Scientist: The target is type-4 uracil-DNA glycosylase: MSSSARHEGVSLEEIRTQVQACHACPLADGRTNVVFGDGDPHARVLIIGEAPGKNEDAQGVPFVGAAGKSLSKLLAIAGLTREEVFIANVLKCRPPGNRNPRAEEIEQCTPFLRDQTRAIDPEFIVTLGNFATKYILKTQVGITQLHGQLQQIGRFKVFPIYHPAAAIYDRKKQAALEEDFATLGELLKK

The starting minibinder is: DEYDEDLKEFVEKLLEKFEFFGEDLEEFAEFLEELIRVFKDEGGPREYVEFLEEFIDVLYKLQ

Folding the sequences together gives this model.
């Protein structure tokens, strides 16, 4: 009974192998590449977005489009590089037409995210935008109210931010992101 | 009037970003798809989403 009632952790590389072979939901039929995640397997900061886009699907790497370039610049405000964090999405496969995830896709795919989170064991989880924030915090409270405000869920510190894509056109959201990443940088010094 | 003014400003900002993308239609369309997803997640203006959906369709037809 007490002999590891909690399962032993699956390594990040074992999870990668499982995700690469996954056909648990219909998105596997339409993807070009699985987008597992990328970065330091022992990162202090795990960044969680919604789902792969077209560029990410084509390259197999998260956040490589315009929003990803913006994210890299914002990370620098916090004193971080992409190589020092781990970047992942709630879904590992691209929804057709970049549509929002469906509930059954989320249900099938999110065990991988839970396993990744445990394997990486980050100090901070940064959620990008409304979808990832609401999912991780299990809340109906939106990103407008939560951005830049450190939250706690279980043993994890969660730091919601606006999605970087929104800031490309909206100067107010860009200013908020820069301030929030500066705040994250201060939190990392503790 | 208000609707038309807000949409016009939005479109002007998008066109500036298109030039920033070096007029790469495929990369710009992908950015717009991501922007639509974010607007839907945040409850953004419906007229912006409708415009973007139509604009993206046009961009893909130009490919």
């Amino acid at each position: 009974m007490s002999s590891s009632a909690r399962h032993e952790g699956v390594s990040l590389e074992e999870i990668r192998t499982q995700v690469q072979a996954c056909h648990a939901c219909p998105l596997a039929d339409g993807r070009t590449n699985v987008v597992f995640g990328d970065g330091d397997p022992h990162a202090r900061v795990l960044i969680i977005g919604e789902a792969p886009g077209k560029n990410e699907d084509a390259q197999g790497v998260p956040f490589v489009g315009a929003a990803g370039k913006s994210l890299s610049k914002l990370l620098a405000i916090a004193g971080l590089t992409r190589e020092e964090v781990f970047i992942a999405n709630v879904l590992k496969c691209r929804p057709p037409g970049n549509r929002n995830p469906r509930a059954e896709e989320i249900e099938q795919c999110t065990p991988f995210l839970r396993d990744q989170t445990r394997a990486i064991d980050p100090e901070f989880i940064v959620t990008l935008g409304n979808f990832a924030t609401k999912y991780i915090l299990k809340t109906q409270v939106g990103i407008t109210q939560l951005h830049g405000q450190l939250q706690q869920i279980g043993r994890f510190k969660v730091f919601p931010i606006y999605h970087p894509a929104a800031a490309i056109y909206d100067r107010k959201k860009q200013a908020a992101l820069e301030e929030d990443f500066a705040t994250l940088g201060e939190l990392l010094k503790k | 009037d208000e609707y038309d003014e807000d949409l016009k400003e939005f479109v002007e900002k998008l066109l500036e970003k298109f030039e920033f993308f070096g007029e790469d239609l495929e990369e710009f369309a992908e950015f717009l798809e991501e922007l639509i997803r974010v607007f839907k997640d945040e409850g953004g203006p419906r007229e912006y989403v409708e415009f973007l959906e139509e604009f993206i369709d046009v961009l893909y037809k130009l490919q």

All the structures and changes in binding discussed here come from computation, not from measurement.

What happens with K13Y/E26Q/Y60E?

Colleague: The binder's Lys13 grazes target Tyr169, while its Glu26 and Tyr60 only brush target Lys54. The variant is predicted to bind far worse than the starting design, which remains our baseline. No reliable bound arrangement emerges, and such faint original contacts don't explain the loss.

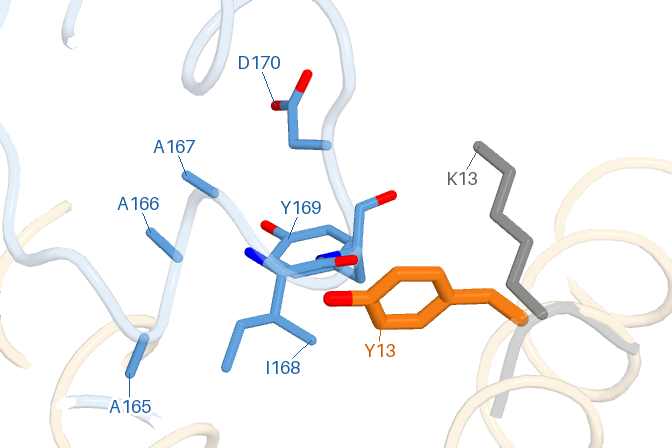
K13Y is laid onto the earlier design's pose near target Ile168 and Tyr169, with the old side chain gray, the new one orange and target residues blue. Dashes in these pictures mark polar contacts in a single prediction; the text counts only contacts that most of the models share.

Scientist: What about R37Y, in the binder's second helix?

Colleague: Arg37 lies against target Glu50, Ala51 and Asn100. It forms a salt bridge with Glu50 and hydrogen-bonds to the Ala51 backbone, while its own backbone bonds to Asn100. Predicted binding is much weaker with tyrosine, and the binder can't be placed with confidence. A neutral ring probably cannot replace arginine's combination of positive charge, flexible reach and hydrogen-bond donors.

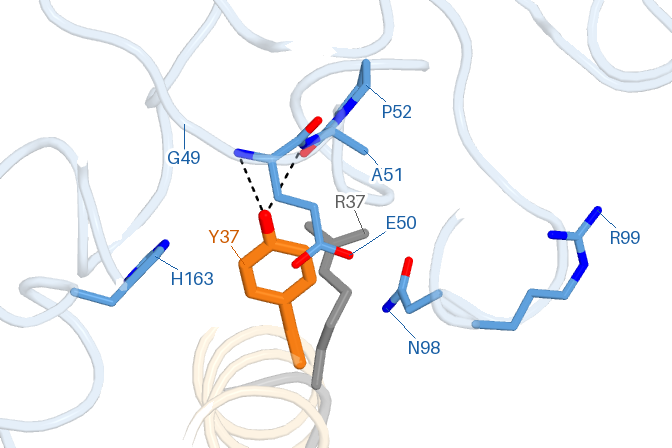
R37Y is shown among target residues including Glu50, Ala51 and Arg99.

Scientist: How does F10V fare in the first helix?

Colleague: The binder's Phe10 rests against target Tyr169. Valine there is expected to hurt, and it leaves the docking uncertain. Its short, branched side chain likely offers the tyrosine less surface than a phenyl ring does.

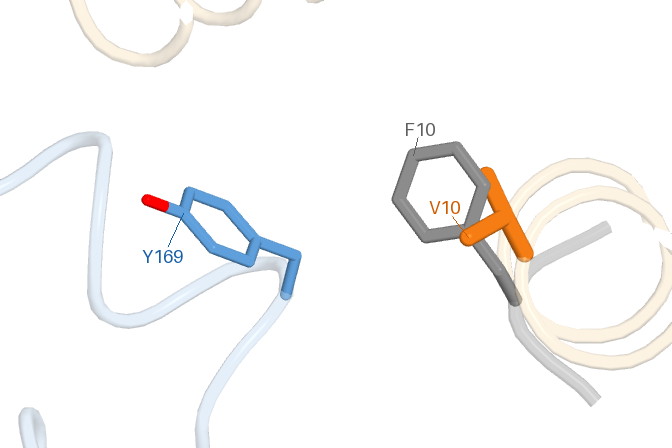
F10V is shown beside target Tyr169.

Scientist: And F10Y/F39S/K40L?

Colleague: Binder Phe10 and Phe39 both lean on target Tyr169, and binder Lys40 just reaches target Asn100. Predicted affinity is far lower, with no dependable structure of the complex. Adding hydroxyls and removing a ring might spoil the nonpolar surroundings of Tyr169, but the three effects can't be separated.

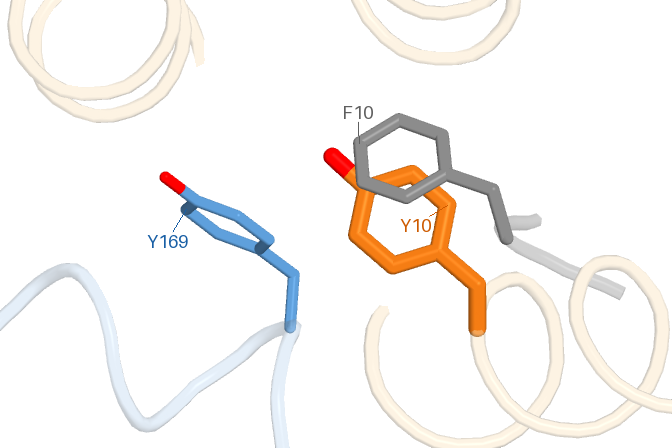
F10Y is shown next to target Tyr169.

Scientist: What does F21Y/E30S/E33A do?

Colleague: The binder's Phe21 touches target Ala66. Its Glu30 sits against target Asn55, near the like charge of Glu56, and its Glu33 pairs with target Arg94 while contacting Asn98. The modelled interface deteriorates sharply, leaving no clear binding mode. Losing the Arg94 salt bridge may contribute, though any of the mutations could be responsible.

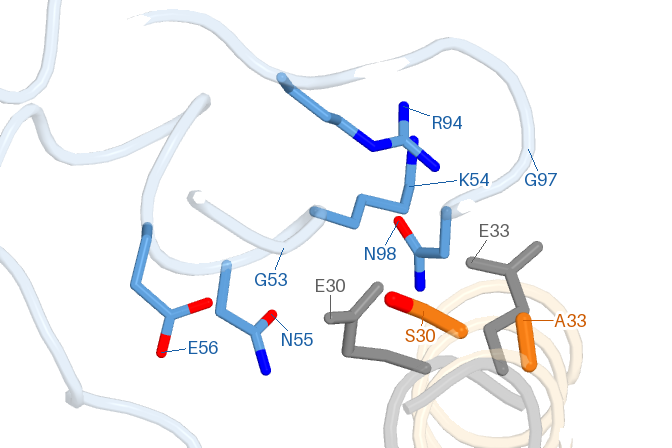
E30S and E33A appear with target Asn55, Glu56, Arg94 and Asn98.

Scientist: What about K17Y by itself?

Colleague: Binder Lys17 lies along target Ile168 and donates a hydrogen bond to its backbone. The variant is predicted to bind worse, and its placement is unsettled. This particular baseline may rely on that bond to hold the first helix against the target.

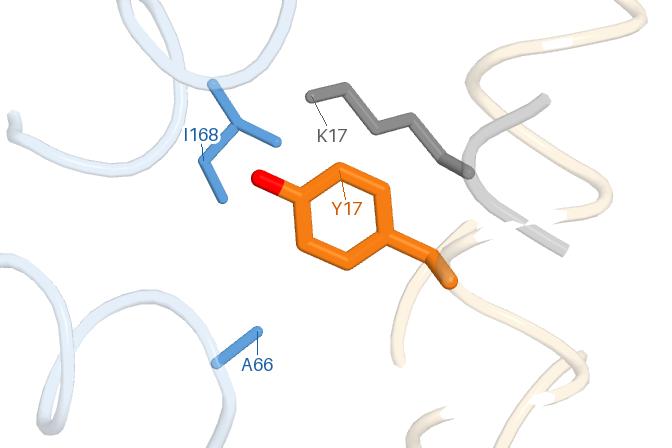
K17Y is drawn with target Ala66 and Ile168.

Scientist: How about E27F/L35A/F39L?

Colleague: Binder Glu27 makes a salt bridge with target Lys69, and binder Leu35 and Phe39 contact target Tyr169. Predicted binding is stronger, so this becomes the baseline. Phe27 now covers target Asn55, Gly65, Ala66 and Lys69, Leu39 keeps the Tyr169 contact, and Ala35 only skims the surface.

Elsewhere, binder Leu14 gains target Ile168 and binder Phe31 gains target Ala67 and Ala165, although the hydrogen bond from binder Lys17 disappears. Glycine and alanine leave room for a ring to lie close, and the smaller residues at 35 and 39 may let the helix settle, but no single mutation can take the credit.

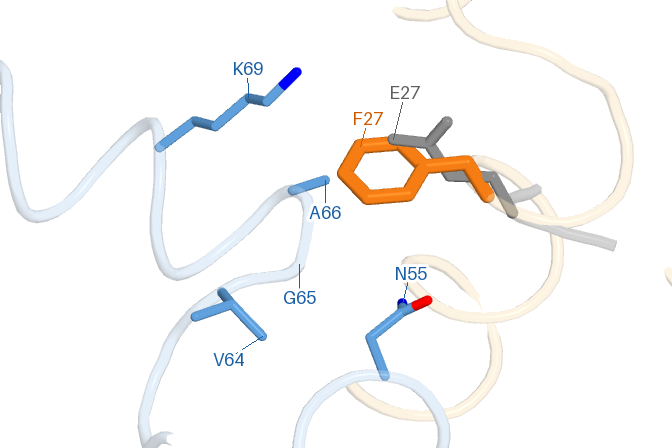
E27F is shown with target Asn55, Gly65, Ala66 and Lys69.

Scientist: From that baseline, what does R37Y/L39Y/D41E give?

Colleague: Binder Arg37 retains its network around target Glu50 and also touches Arg99, while binder Leu39 meets target Tyr169. Binder Asp41, close to Glu50, hydrogen-bonds to target Asn100 and, through its backbone, Asn130. The combination is expected to hurt badly, and yields no trustworthy complex. Given the earlier result for R37Y alone, losing the arginine could be explanation enough.

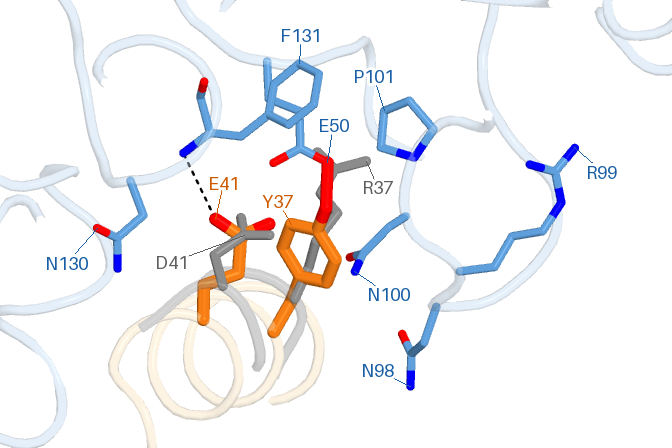
R37Y and D41E appear near target Glu50, Asn100 and Asn130.

Scientist: What if E30D shortens that acidic side chain?

Colleague: Binder Glu30 now contacts target Gly53 and Lys54, with hydrogen bonds to the Lys54 backbone and Asn98. Predicted affinity is essentially unchanged, so the baseline keeps glutamate. Aspartate preserves those bonds and adds one to target Asn55 and a backbone bond to Asn98. Binder Glu33 gains a salt bridge to target Arg94, but binder Leu32 loses target Ile168. The changes may cancel, and either acid remains near target Glu56.

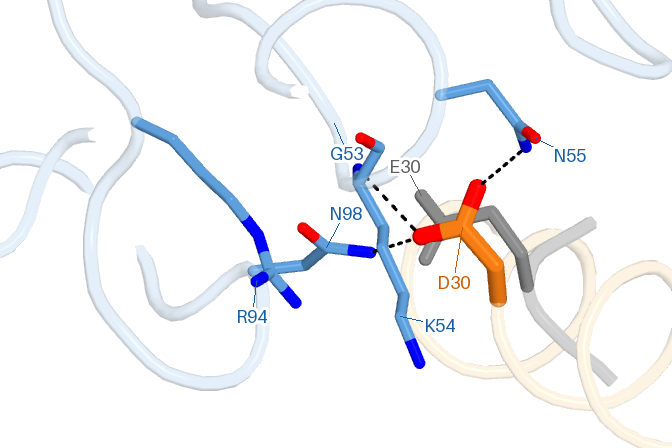
E30D is drawn with target Lys54, Asn55, Arg94 and Asn98.

Scientist: And K8R/E23G/D41N?

Colleague: Binder Lys8 has no consistent partner, and Glu23, in a binder loop, grazes target Lys69. Binder Asp41 bonds to target Asn100 and Asn130 beside the negative Glu50. This variant is predicted to bind worse. Arg8 and Gly23 make no lasting contact, while Asn41 keeps both bonds without the charge repulsion.

However, binder Arg37 loses its packing against Glu50 and its bond to target Ala51, and binder Glu30 loses its bond to target Asn98. Those losses may outweigh new contacts from binder Phe20, Phe21 and Ala35 to target Lys73, Lys69 and Ile168, respectively. Which mutation causes them is unclear.

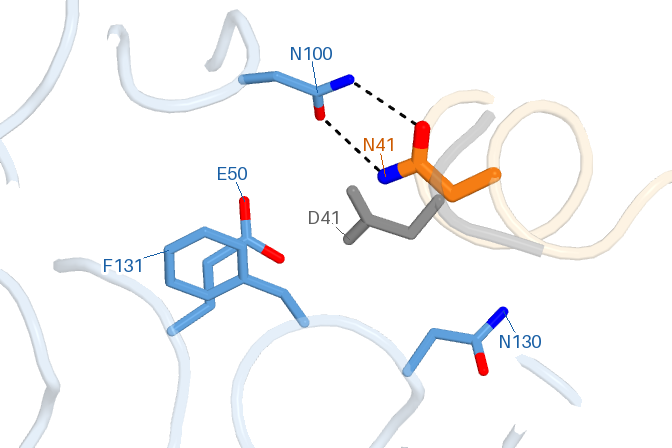
D41N is shown with target Glu50, Asn100, Asn130 and Phe131.

Scientist: What does a larger ring do in F27W?

Colleague: Binder Phe27 spans target Asn55, Gly65, Ala66 and Lys69. With tryptophan, predicted binding is far weaker and no convincing pose appears. The patch seems sensitive to shape, perhaps accommodating a single ring but not a fused pair.

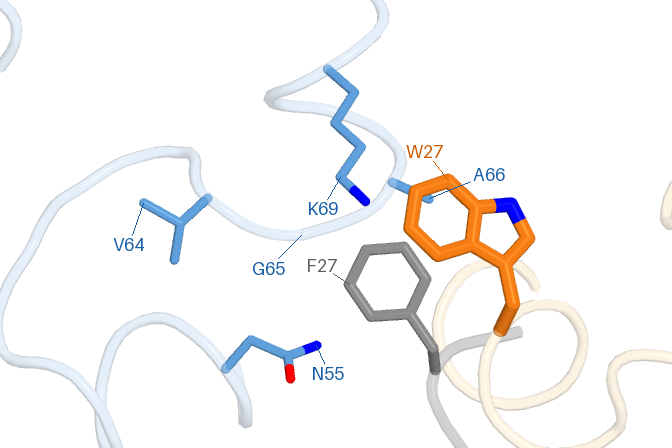
F27W appears beside target Asn55, Gly65, Ala66 and Lys69.

Scientist: How does E34Y turn out?

Colleague: Binder Glu34 sits near another negative residue, target Glu56. The modelled interface deteriorates greatly, and the binder's position becomes uncertain. The contacts don't explain this, since the mutation removes a possible repulsion. Tyrosine may simply be too bulky there.

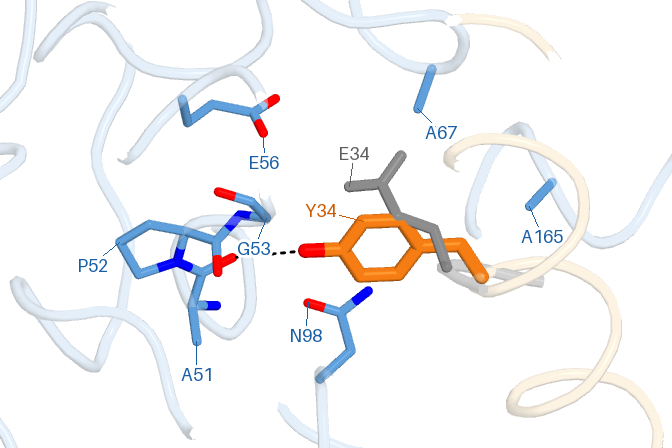
E34Y is shown among target residues including Pro52, Glu56 and Ala165.

Scientist: And V38Y, one helical turn along?

Colleague: Binder Val38 nestles against target His163, Ala166 and Tyr169. Predicted affinity is much lower, without a well-defined complex. Valine probably fills a tight space where a long, rigid side chain would push the helix away.

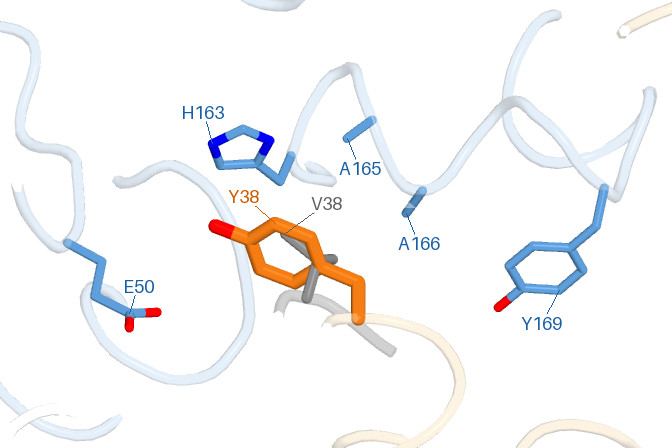
V38Y is drawn with target His163, Ala166 and Tyr169.

Scientist: What happens with E26Y?

Colleague: In this baseline, binder Glu26 forms a salt bridge with target Lys54. The mutation is expected to hurt severely. There is no reliable pose to inspect, but losing the charge that complements the lysine is a plausible cause.

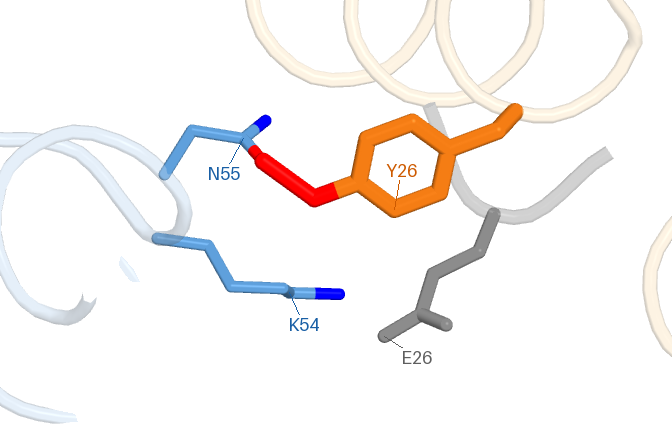
E26Y appears next to target Lys54 and Asn55.

Scientist: What about E26I/F27Q/A35G?

Colleague: Binder Glu26 pairs with target Lys54, binder Phe27 covers the patch around target Gly65, and binder Ala35 lightly touches target Ala165, Ile168 and Tyr169. The variant is predicted to bind far worse and has no settled placement. It removes both a charge and a ring, and glycine tends to destabilize helices, so all three mutations may contribute.

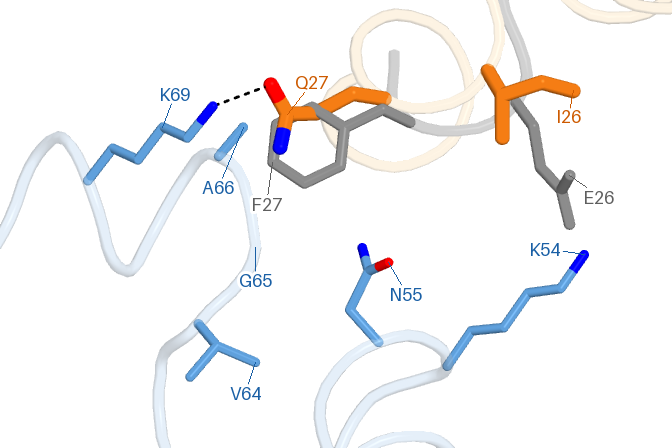
F27Q and E26I are shown with target Lys54, Asn55, Gly65 and Lys69.

Scientist: How does K13N fare?

Colleague: Binder Lys13 has no persistent contact in this baseline. With asparagine the modelled interface improves, and the mutation is carried forward. Asn13 hydrogen-bonds to the backbones of target Ala167 and Ile168 and rests against Arg171. Binder Glu16 gains a salt bridge to that arginine, and binder Glu34 now meets target His163. The short amide seems well placed to reach the backbone, and removing a positive charge may ease the approach of Arg171.

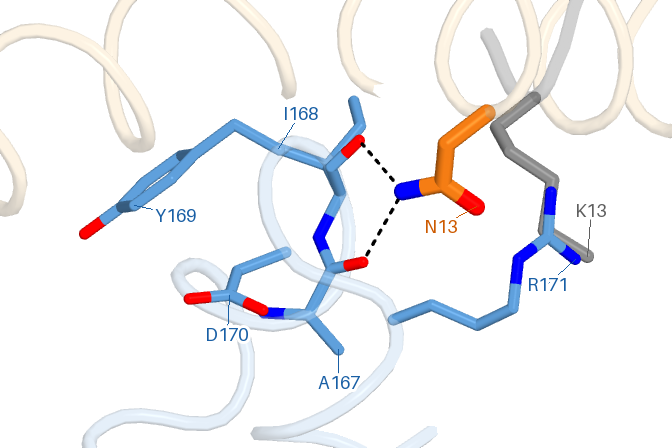
K13N is drawn with target Ala167, Ile168 and Arg171.

Scientist: What does L7F/K17Y/E30D do on that baseline?

Colleague: Binder Leu7 has no regular target partner, binder Lys17 touches target Ile168, and binder Glu30 bonds to target Lys54 and Asn98. Predicted affinity is higher, making this the new baseline. Phe7 still makes no lasting contact, Tyr17 lies across target Ala167 and Ile168, and Asp30 adds bonds to target Asn55 and Asn98.

Alone on earlier baselines, K17Y is expected to hurt and E30D to change little. Here Lys17 has already lost its backbone bond, so replacing it may cost less, though the source of the gain isn't isolated.

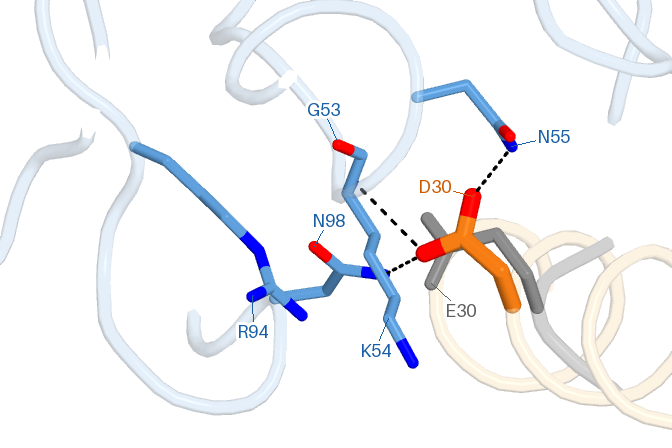
E30D appears with target Gly53, Lys54, Asn55 and Asn98.

Scientist: And D24N/F31M/L32F?

Colleague: Asp24, in a binder loop, has no stable contact. Binder Phe31 fits against target Ala66, Ala67, Ala165 and Ile168, and binder Leu32 also touches Ile168. Predicted binding is much weaker, so the baseline stands. Met31 keeps only Ala66 and Ile168, Phe32 stays on Ile168, and Asn24 remains unengaged.

Binder Phe27 also loses target Asn55 and Gly65, and binder Phe28 loses Ile168. New contacts from binder Asn13, Ala35 and Val38 apparently cannot offset this loosening of the aromatic cluster.

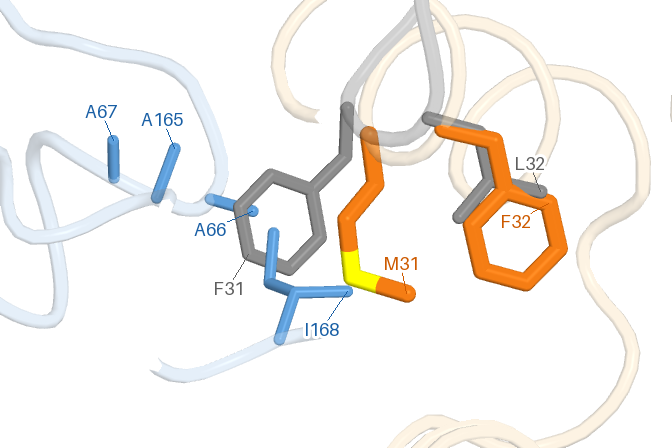
F31M and L32F are shown with target Ala66, Ala67, Ala165 and Ile168.

Scientist: Which design is best overall?

Colleague: The one carrying L7F/K13N/K17Y/E27F/E30D/L35A/F39L, which is predicted to bind far better than the start: DEYDEDFKEFVENLLEYFEFFGEDLEFFADFLEEAIRVLKDEGGPREYVEFLEEFIDVLYKLQ

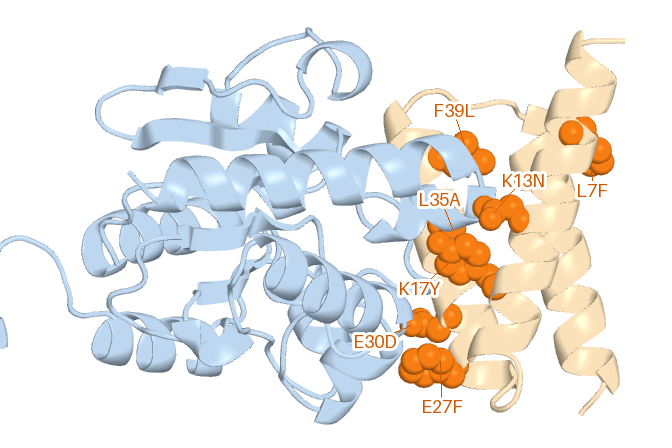
The whole final complex shows the target in pale blue and the binder in pale orange, with side chains that differ from the start as orange spheres.

Scientist: So what does this target want from a binder?

Colleague: The predictions favor a closely fitted nonpolar center. Binder Phe27 and Phe31 cover the small residues around target Ala66, while binder Leu14, Tyr17, Phe28 and Leu32 surround target Ile168. Target Tyr169 is met by the binder's aromatic Phe10, its Leu39 and its compact Ala35 and Val38.

Around that center, they favor matched polar groups. Binder Arg37 pairs with target Glu50, and binder glutamates 16, 26, 33 and 42 pair with target Arg171, Lys54, Arg94 and Lys173, respectively. The binder's short Asn13, Asp30 and Asp41 supply hydrogen bonds.

They argue against tyrosine at binder positions 26, 34, 37 and 38, tryptophan at 27 and valine at 10. Replacing Phe31 also looks risky, although that mutation appears only in combination.